The target is a DsrE/DsrF-like family protein from Bacillota, possibly a single domain of the full protein.

Target sequence: MKVIYHIDETDRWPLVLGNVKNMNAYYKEAKENCMIEVLANSAAVEGYALSSPEHETAMKTLSEEGIRFAACGNALKGTGLTKADIFDFVTVVPAGVVELAERQAEGYAYIRP

The binder is an antibody Fv, numbered sequentially along each chain. Residues marked VH or VL are the binder's, and unmarked ones are the target's.

Starting design: VH: EVQLVESGGGLVQPGKSLKLSCEASGFTFSYYSMHWVRQAPGRGLESVAYINKSGSTIKYADAVKGRFTVSRDNAKNLLFLQMNILKSEDTAMYYCARMSADDAYWGQGTMVTVSS VL: DIQMTQSPSSLPASLGDRVTINCQASQDLNQVLNWYQQKPGKAPKLLIYYLNDLEDGVPSRFSGSGSGRDSSFTISSLESEDIGSYYCQQALSPPYTFGPGTKLEIK

This is the structural model for those sequences.
Amino acid sequence: MKVIYHIDETDRWPLVLGNVKNMNAYYKEAKENCMIEVLANSAAVEGYALSSPEHETAMKTLSEEGIRFAACGNALKGTGLTKADIFDFVTVVPAGVVELAERQAEGYAYIRP
Amino acid sequence: EVQLVESGGGLVQPGKSLKLSCEASGFTFSYYSMHWVRQAPGRGLESVAYINKSGSTIKYADAVKGRFTVSRDNAKNLLFLQMNILKSEDTAMYYCARMSADDAYWGQGTMVTVSS
Amino acid sequence: DIQMTQSPSSLPASLGDRVTINCQASQDLNQVLNWYQQKPGKAPKLLIYYLNDLEDGVPSRFSGSGSGRDSSFTISSLESEDIGSYYCQQALSPPYTFGPGTKLEIK
Repeated sequence: MKVIYHIDETDRWPLVLGNVKNMNAYYKEAKENCMIEVLANSAAVEGYALSSPEHETAMKTLSEEGIRFAACGNALKGTGLTKADIFDFVTVVPAGVVELAERQAEGYAYIRP
Repeated sequence: EVQLVESGGGLVQPGKSLKLSCEASGFTFSYYSMHWVRQAPGRGLESVAYINKSGSTIKYADAVKGRFTVSRDNAKNLLFLQMNILKSEDTAMYYCARMSADDAYWGQGTMVTVSS
Repeated sequence: DIQMTQSPSSLPASLGDRVTINCQASQDLNQVLNWYQQKPGKAPKLLIYYLNDLEDGVPSRFSGSGSGRDSSFTISSLESEDIGSYYCQQALSPPYTFGPGTKLEIK
């Protein structure tokens, strides 16, 4: 199973992380492989900032379990953030919409909670 | 290491006002959303107010809307609760809390008694 | 505001018992639910977050489970130090509302 989650509003982080945790636990209990990515664009990239550590522990735990966290590079620019300003486990992609489209072309299911 | 210290509680008559303060230390205060939670004697926990890290988003419990105002001073590491038009049902221990979906730190509370 | 209910309100139990506390929300929480313990005269302590993750230092006899609007908290084998009140809390949308609490007492 391959899934890409999309978040574009900062207030949605608890919901998205809860959903990711649920899906990860489901496939681990079922002993099935599941590739999960979370792509943030727009204002939601601020949830990856070192100055917004409220979700860092949850994200880091999920990252250590194989969840990929990705940030839209254009959105980081628009919010005044650089790679140095965000958690070190977050991958920067050039354009969020391209990442969403390419993962779906690779057979990822798309979820926007 | 994380410390939250509430102050400003006391005895107050119905209809009067009181302002609570919370001093934060041991963490970067401006990075965290903050909460006020209260507990009436012998009763359960009740959320009162939420304020995000910048102060741009504020939420209140229905029971206090229009009467209470939460604010913060990030330069001084202070959280405030202005309580107006106090009622006997506002009698409670008031806690300052740093709460998220995955961690929580609480002060020791400050007691507010609303009685004639 | 998301409404939270909790049962039972009072739970007498013997040492070594398995105890379960139930919590219900007015809407689906998508696992964004916490459990707190409060001992008399103390501030509340977070035990479980995201439905079933234990906070650091919390004994493994504590667990959480549930789906949709319904969740439960379990102590697999009750110990004397577990006396206190237990609260579920939704942490999906501020203000983070609490259940009314369950007072756990050793018989």

The site spans a helical stretch (P14, L15, L17, G18, N19, K21, N22), a loop (L50 to S52) and the helix that follows (P53 to A58). Nothing here has been made or assayed, so every structure and outcome is a prediction. Each variant is built on, and compared with, the best design so far, called the working design.

## Variant 1

VH D102, in CDR-H3, hydrogen-bonds to the backbone of A58. What does VH D102→W do?

Result: Computed binding goes down sharply, and the Fv cannot be placed reliably. The bulky indole probably fits poorly where a small carboxylate accepted a hydrogen bond.

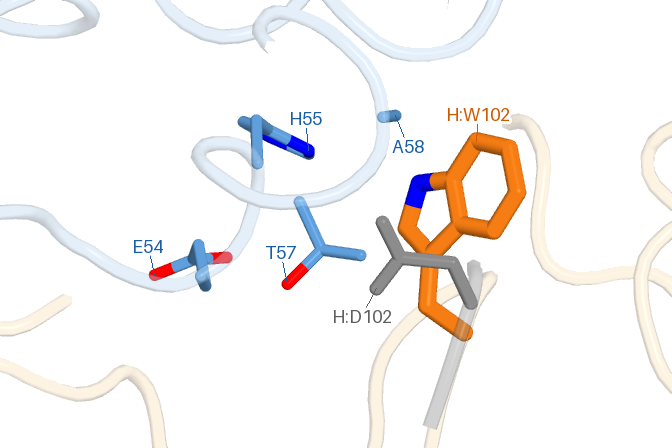
VH D102→W near E54, H55, T57 and A58, with the old side chain gray, the new one orange and target residues blue. Only one of the repeated predictions is pictured each time, with dashes for its possible hydrogen bonds; the text follows the consensus of the predictions, so the two can differ.

## Variant 2

VH Y31 rests against S51 and P53, while VL D53 forms a salt bridge with K21. How does VH Y31→T + VL D53→E fare?

Result: The pair is strongly disfavored by the calculation, leaving no dependable pose. Threonine lacks the ring and glutamate moves the charge outward, so either could be responsible.

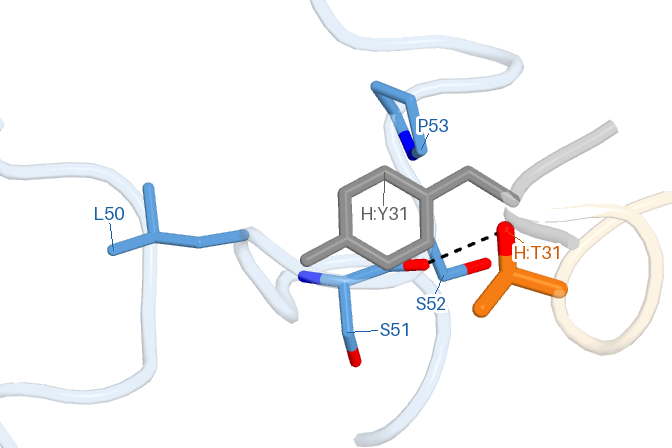
VH Y31→T beside L50, S51, S52 and P53.

## Variant 3

VH D102 bonds to the A58 backbone, and VL N30 touches L15. What follows from VH D102→E + VL N30→Y?

Result: This is predicted to be advantageous and becomes the working design. VH E102 keeps the A58 bond, adds one to T57 and lies against E54, H55 and T57. VL Y30 touches both L15 and N19. Glutamate's extra reach plausibly helps, though the two effects cannot be separated.

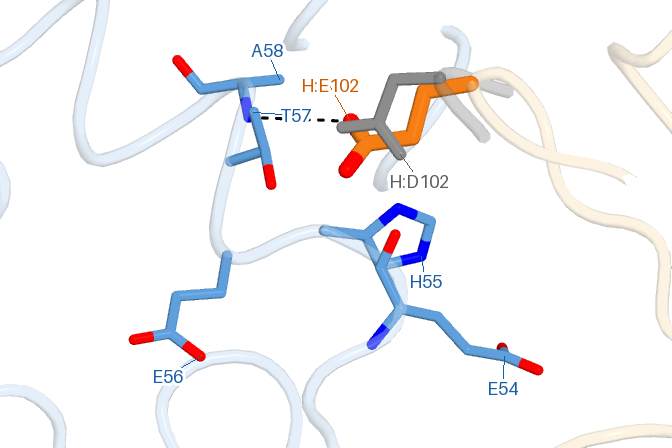
VH D102→E alongside target residues E54 to A58.

## Variant 4

VH Y31, in CDR-H1, covers S51 and P53. What is the effect of VH Y31→L?

Result: The variant is far less likely to bind, by the model, and its placement is uncertain. Hydrophobicity alone seems insufficient. Aromatic rings stack well against proline, which may be what leucine misses.

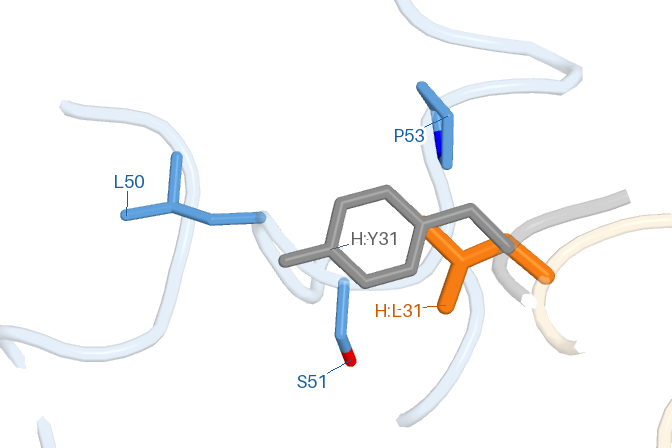
VH Y31→L near L50, S51 and P53.

## Variant 5

VH Y32 contacts P53 and E54, and VL Y50 lies across L17, G18, K21 and A58. What about VH Y32→S + VL Y50→K?

Result: This is expected to reduce affinity greatly, and no convincing complex emerges. Both halves of the interface lose a ring, and the lysine may also repel K21.

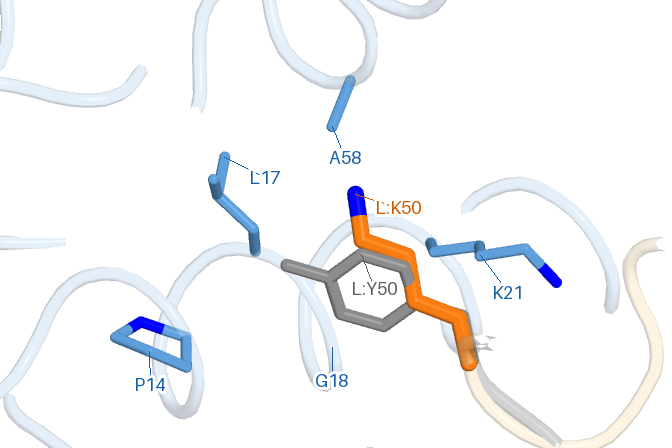
VL Y50→K, overlaid on the earlier design's pose, near L17, G18, K21 and A58.

## Variant 6

VH E102 hydrogen-bonds to T57 and the A58 backbone. How does VH E102→F compare?

Result: It is predicted to be severely damaging, with no trustworthy pose. Phenylalanine's side chain cannot make those bonds. Together with the tryptophan result, this suggests that aromatic bulk cannot replace the carboxylate.

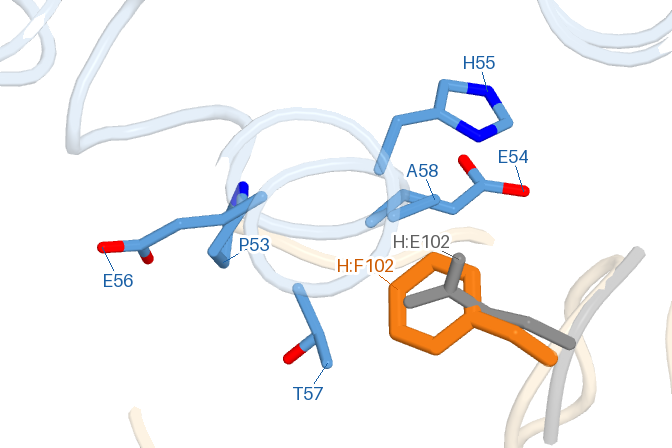
VH E102→F alongside target residues P53 to A58.

## Variant 7

VL Y30, in CDR-L1, touches L15 and N19. What happens with VL Y30→F?

Result: The substitution is predicted to be tolerated, with about the same outcome, and is not carried forward. Phenylalanine keeps the same neighbors, so the hydroxyl appears to contribute little.

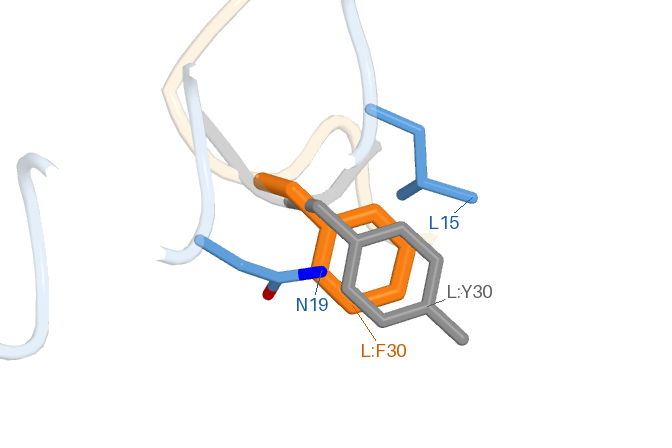
VL Y30→F beside L15 and N19.

## Variant 8

VL Y30 meets L15 and N19, while VL Q31 touches N22 and hydrogen-bonds to its backbone. What does VL Y30→N + VL Q31→M bring?

Result: Computed binding goes up markedly, making this the working design. The restored VL N30 still reaches L15 and N19, so a ring seems unnecessary there. VL M31 gives up the hydrogen bond but lies against K21 as well as N22. Its flexible, nonpolar chain may suit the hydrocarbon stem of K21, although neither substitution is tested alone.

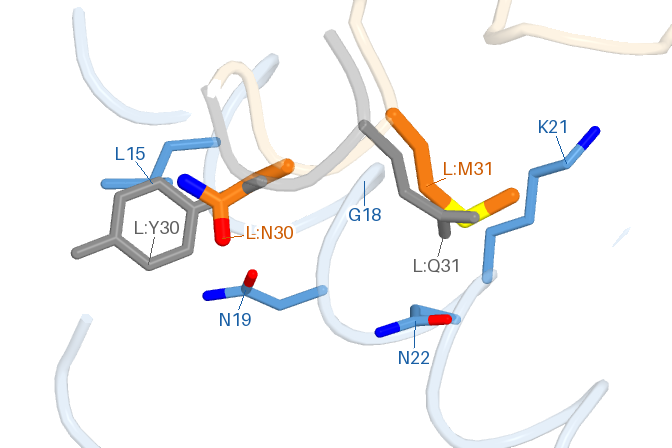
VL Q31→M and VL Y30→N near L15, N19, K21 and N22.

## Variant 9

VH E102 now bonds to the T57 side chain and the backbones of T57 and A58. VL N52 hydrogen-bonds to K21. How does VH E102→K + VL N52→Q do?

Result: The calculation heavily disfavors it and settles on no reliable arrangement. Lysine cannot accept hydrogen bonds as glutamate does, a likely cause, but the longer amide at VL 52 may also contribute.

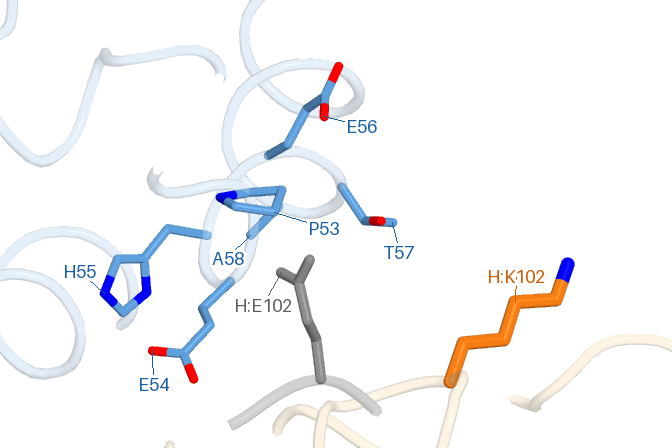
VH E102→K, overlaid on the earlier design's pose, alongside target residues P53 to A58.

## Variant 10

VH Y31 sits against S51 and P53. VL Y50 spans L17, G18, K21 and A58, with a backbone hydrogen bond to K21. What comes of VH Y31→I + VL Y50→Q?

Result: Binding is much less likely, by the model, and the pose is doubtful. Isoleucine may share leucine's shortcoming at VH 31, so glutamine's part is unclear.

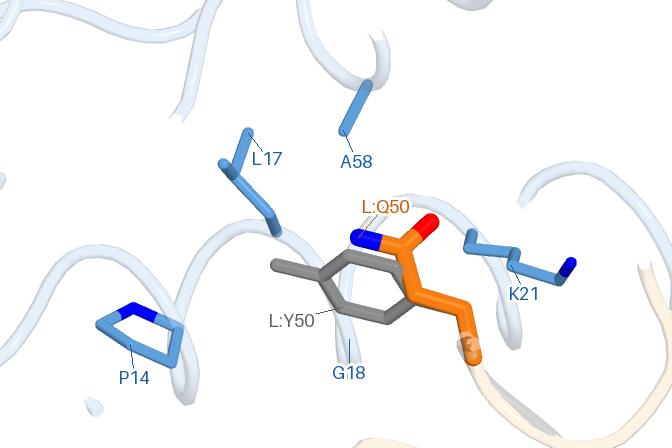
VL Y50→Q, overlaid on the earlier design's pose, near L17, G18, K21 and A58.

## Variant 11

VL M31 touches K21 and N22, and VL Y50 covers L17, G18, K21 and A58. What does VL M31→Q + VL Y50→L do?

Result: Computed binding falls steeply, with no credible placement. Glutamine at VL 31 was compatible with earlier complexes, which casts suspicion on leucine. A flat ring may fit over the small G18 better than a branched chain.

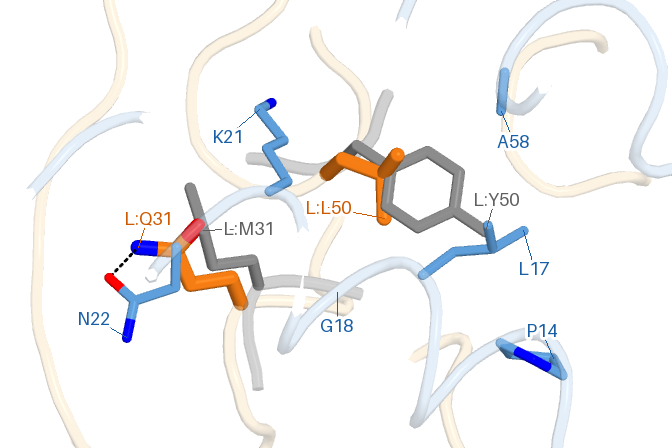
VL Y50→L and VL M31→Q near L17, G18, K21, N22 and A58.

## Variant 12

VL N52, in CDR-L2, hydrogen-bonds to K21. How does VL N52→D fare?

Result: It is expected to enhance affinity and joins the working design. The hydrogen bond becomes a salt bridge, so K21 now pairs with both VL D52 and VL D53. The gain probably comes from adding a complementary charge with almost no change in shape.

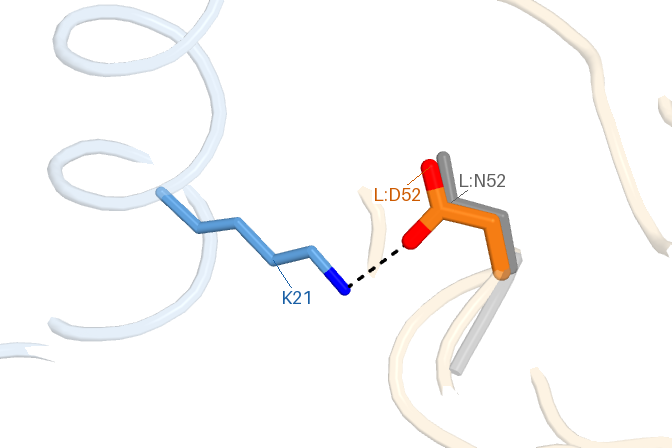
VL N52→D beside K21.

## Variant 13

VH K53, in CDR-H2, hydrogen-bonds to S52 and the S51 backbone. What follows from VH K53→L?

Result: The substitution is predicted to be highly damaging. Leucine touches S52 but makes neither bond, and VH Y32 loses contact with E54. This polar loop appears to need a hydrogen-bond donor.

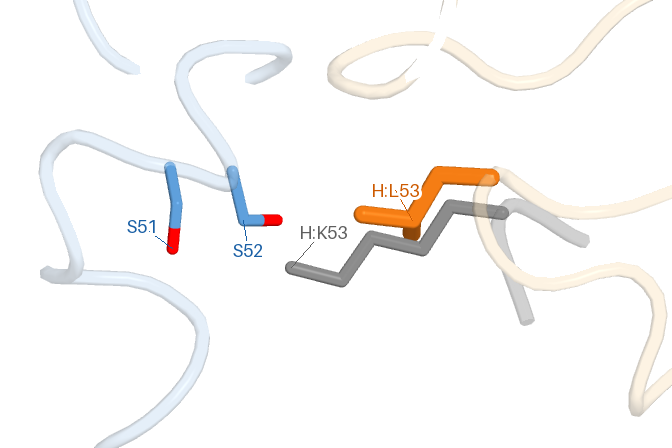
VH K53→L beside S51 and S52.

## Variant 14

Neither VL E55, in CDR-L2, nor VL P95, in CDR-L3, makes steady contact with the target. What about VL E55→A + VL P95→I?

Result: The pair is favored by the calculation, and both enter the working design. Neither new residue touches the target consistently, so contacts do not explain the gain.

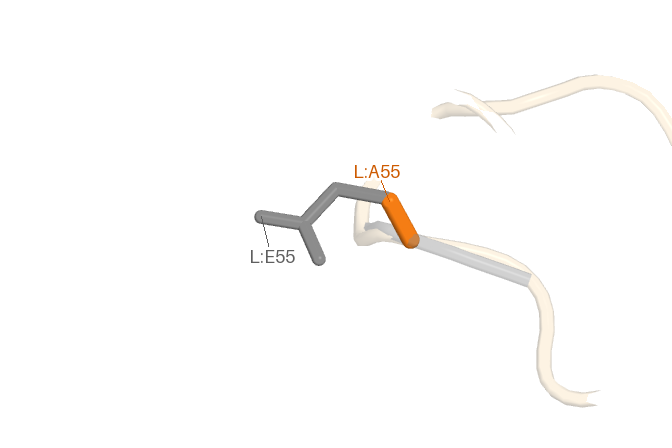
VL E55→A, with no target residue close enough to be drawn.

## Variant 15

VH Y32 lies against P53 and E54. What is the effect of VH Y32→W?

Result: Computed binding is essentially unchanged, and the working design keeps tyrosine. Tryptophan meets the same residues, suggesting that either ring serves and extra size adds little.

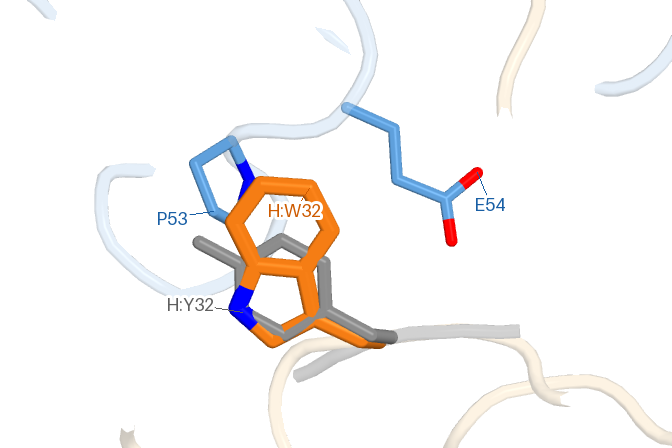
VH Y32→W beside P53 and E54.

## Variant 16

VH Y31 contacts S51 and P53, and VL V32 touches P14. How does VH Y31→L + VL V32→W compare?

Result: It is expected to reduce affinity substantially, and the complex is poorly defined. VH Y31→L did this by itself, so the tryptophan offers no rescue but cannot be judged separately.

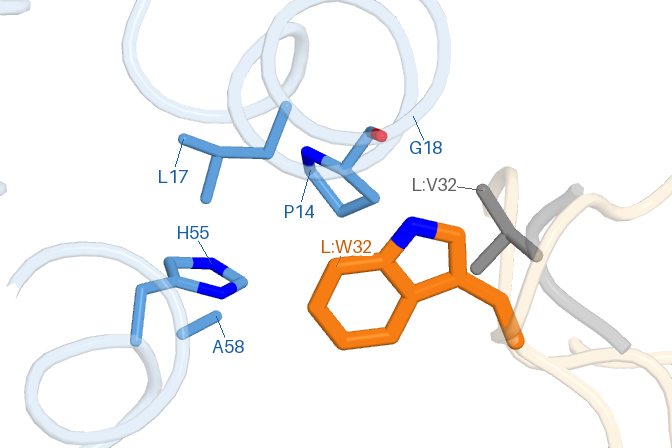
VL V32→W near P14, L17, G18, H55 and A58.

## Variant 17

VH A101, in CDR-H3, only grazes P14. What happens with VH A101→L?

Result: The variant is much less likely to bind, by the model. Leucine reaches P14 and H55, but neighboring VH E102 loses contact with E54 and H55 and its bond to the T57 backbone, while gaining contact with A58. The added bulk seems to displace a more valuable residue.

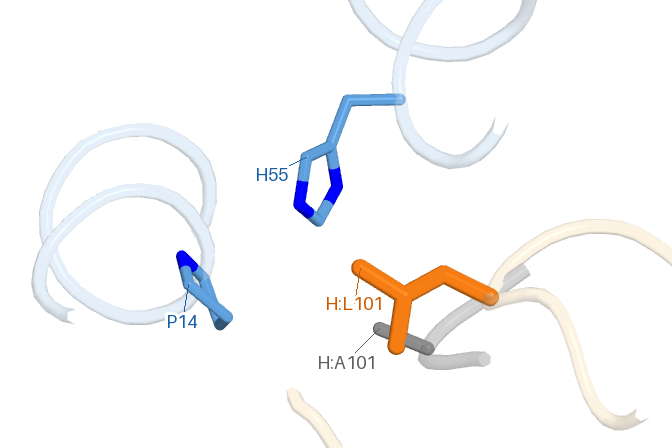
VH A101→L beside P14 and H55.

## Variant 18

VH Y32 touches P53 and E54, and VL D53 pairs with K21. What does VH Y32→N + VL D53→T do?

Result: Computed binding drops a long way, and no pose can be trusted. A ring and a salt bridge go together, so either loss could be the cause.

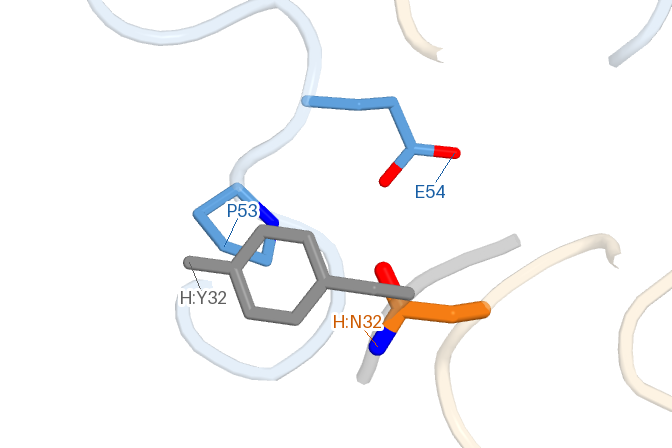
VH Y32→N beside P53 and E54.

## The overall best design

The best design is variant 14, which the calculation strongly favors over the start and places with confidence. It carries VH D102→E + VL Q31→M + VL N52→D + VL E55→A + VL P95→I.

Final design: VH: EVQLVESGGGLVQPGKSLKLSCEASGFTFSYYSMHWVRQAPGRGLESVAYINKSGSTIKYADAVKGRFTVSRDNAKNLLFLQMNILKSEDTAMYYCARMSAEDAYWGQGTMVTVSS VL: DIQMTQSPSSLPASLGDRVTINCQASQDLNMVLNWYQQKPGKAPKLLIYYLDDLADGVPSRFSGSGSGRDSSFTISSLESEDIGSYYCQQALSPIYTFGPGTKLEIK

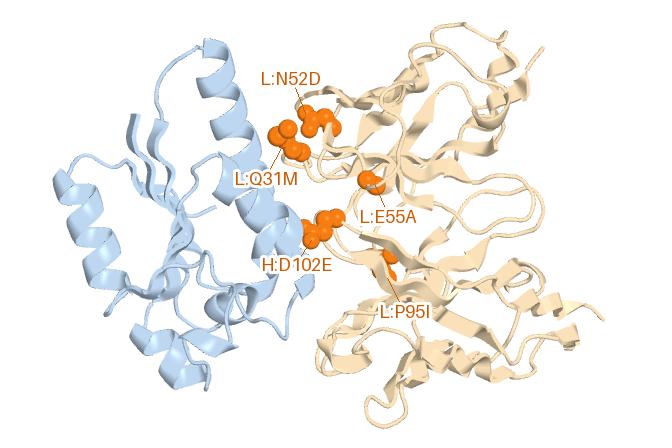
The whole final complex, with the target pale blue, the binder pale orange and side chains that differ from the start as orange spheres.

## What this target wants

On the VH side, the predictions favor aromatic rings against P53: tyrosine at VH 31, and tyrosine or tryptophan at VH 32. They also favor a donor such as VH K53 for S51 and S52, and glutamate at VH 102 to bond with T57 and A58, next to a small VH A101. VH S33 and VH S100 meet E54 but are never varied.

On the VL side, the favored design surrounds K21 with aspartates at VL 52 and VL 53, methionine at VL 31, and tyrosine at VL 50, which also covers L17 and G18. Of these, only VL D52 is credited by a single substitution. VL 30 appears permissive, while VL V32 and VL L92 supply nonpolar contact with P14 and L15, respectively.

The predictions argue against aromatics at VH 102 and against leucine at VH 31, VH 53 or VH 101. With less certainty, because the evidence comes from pairs, they also discourage lysine at VH 102, small polar residues at VH 32, and replacing VL Y50 or VL D53.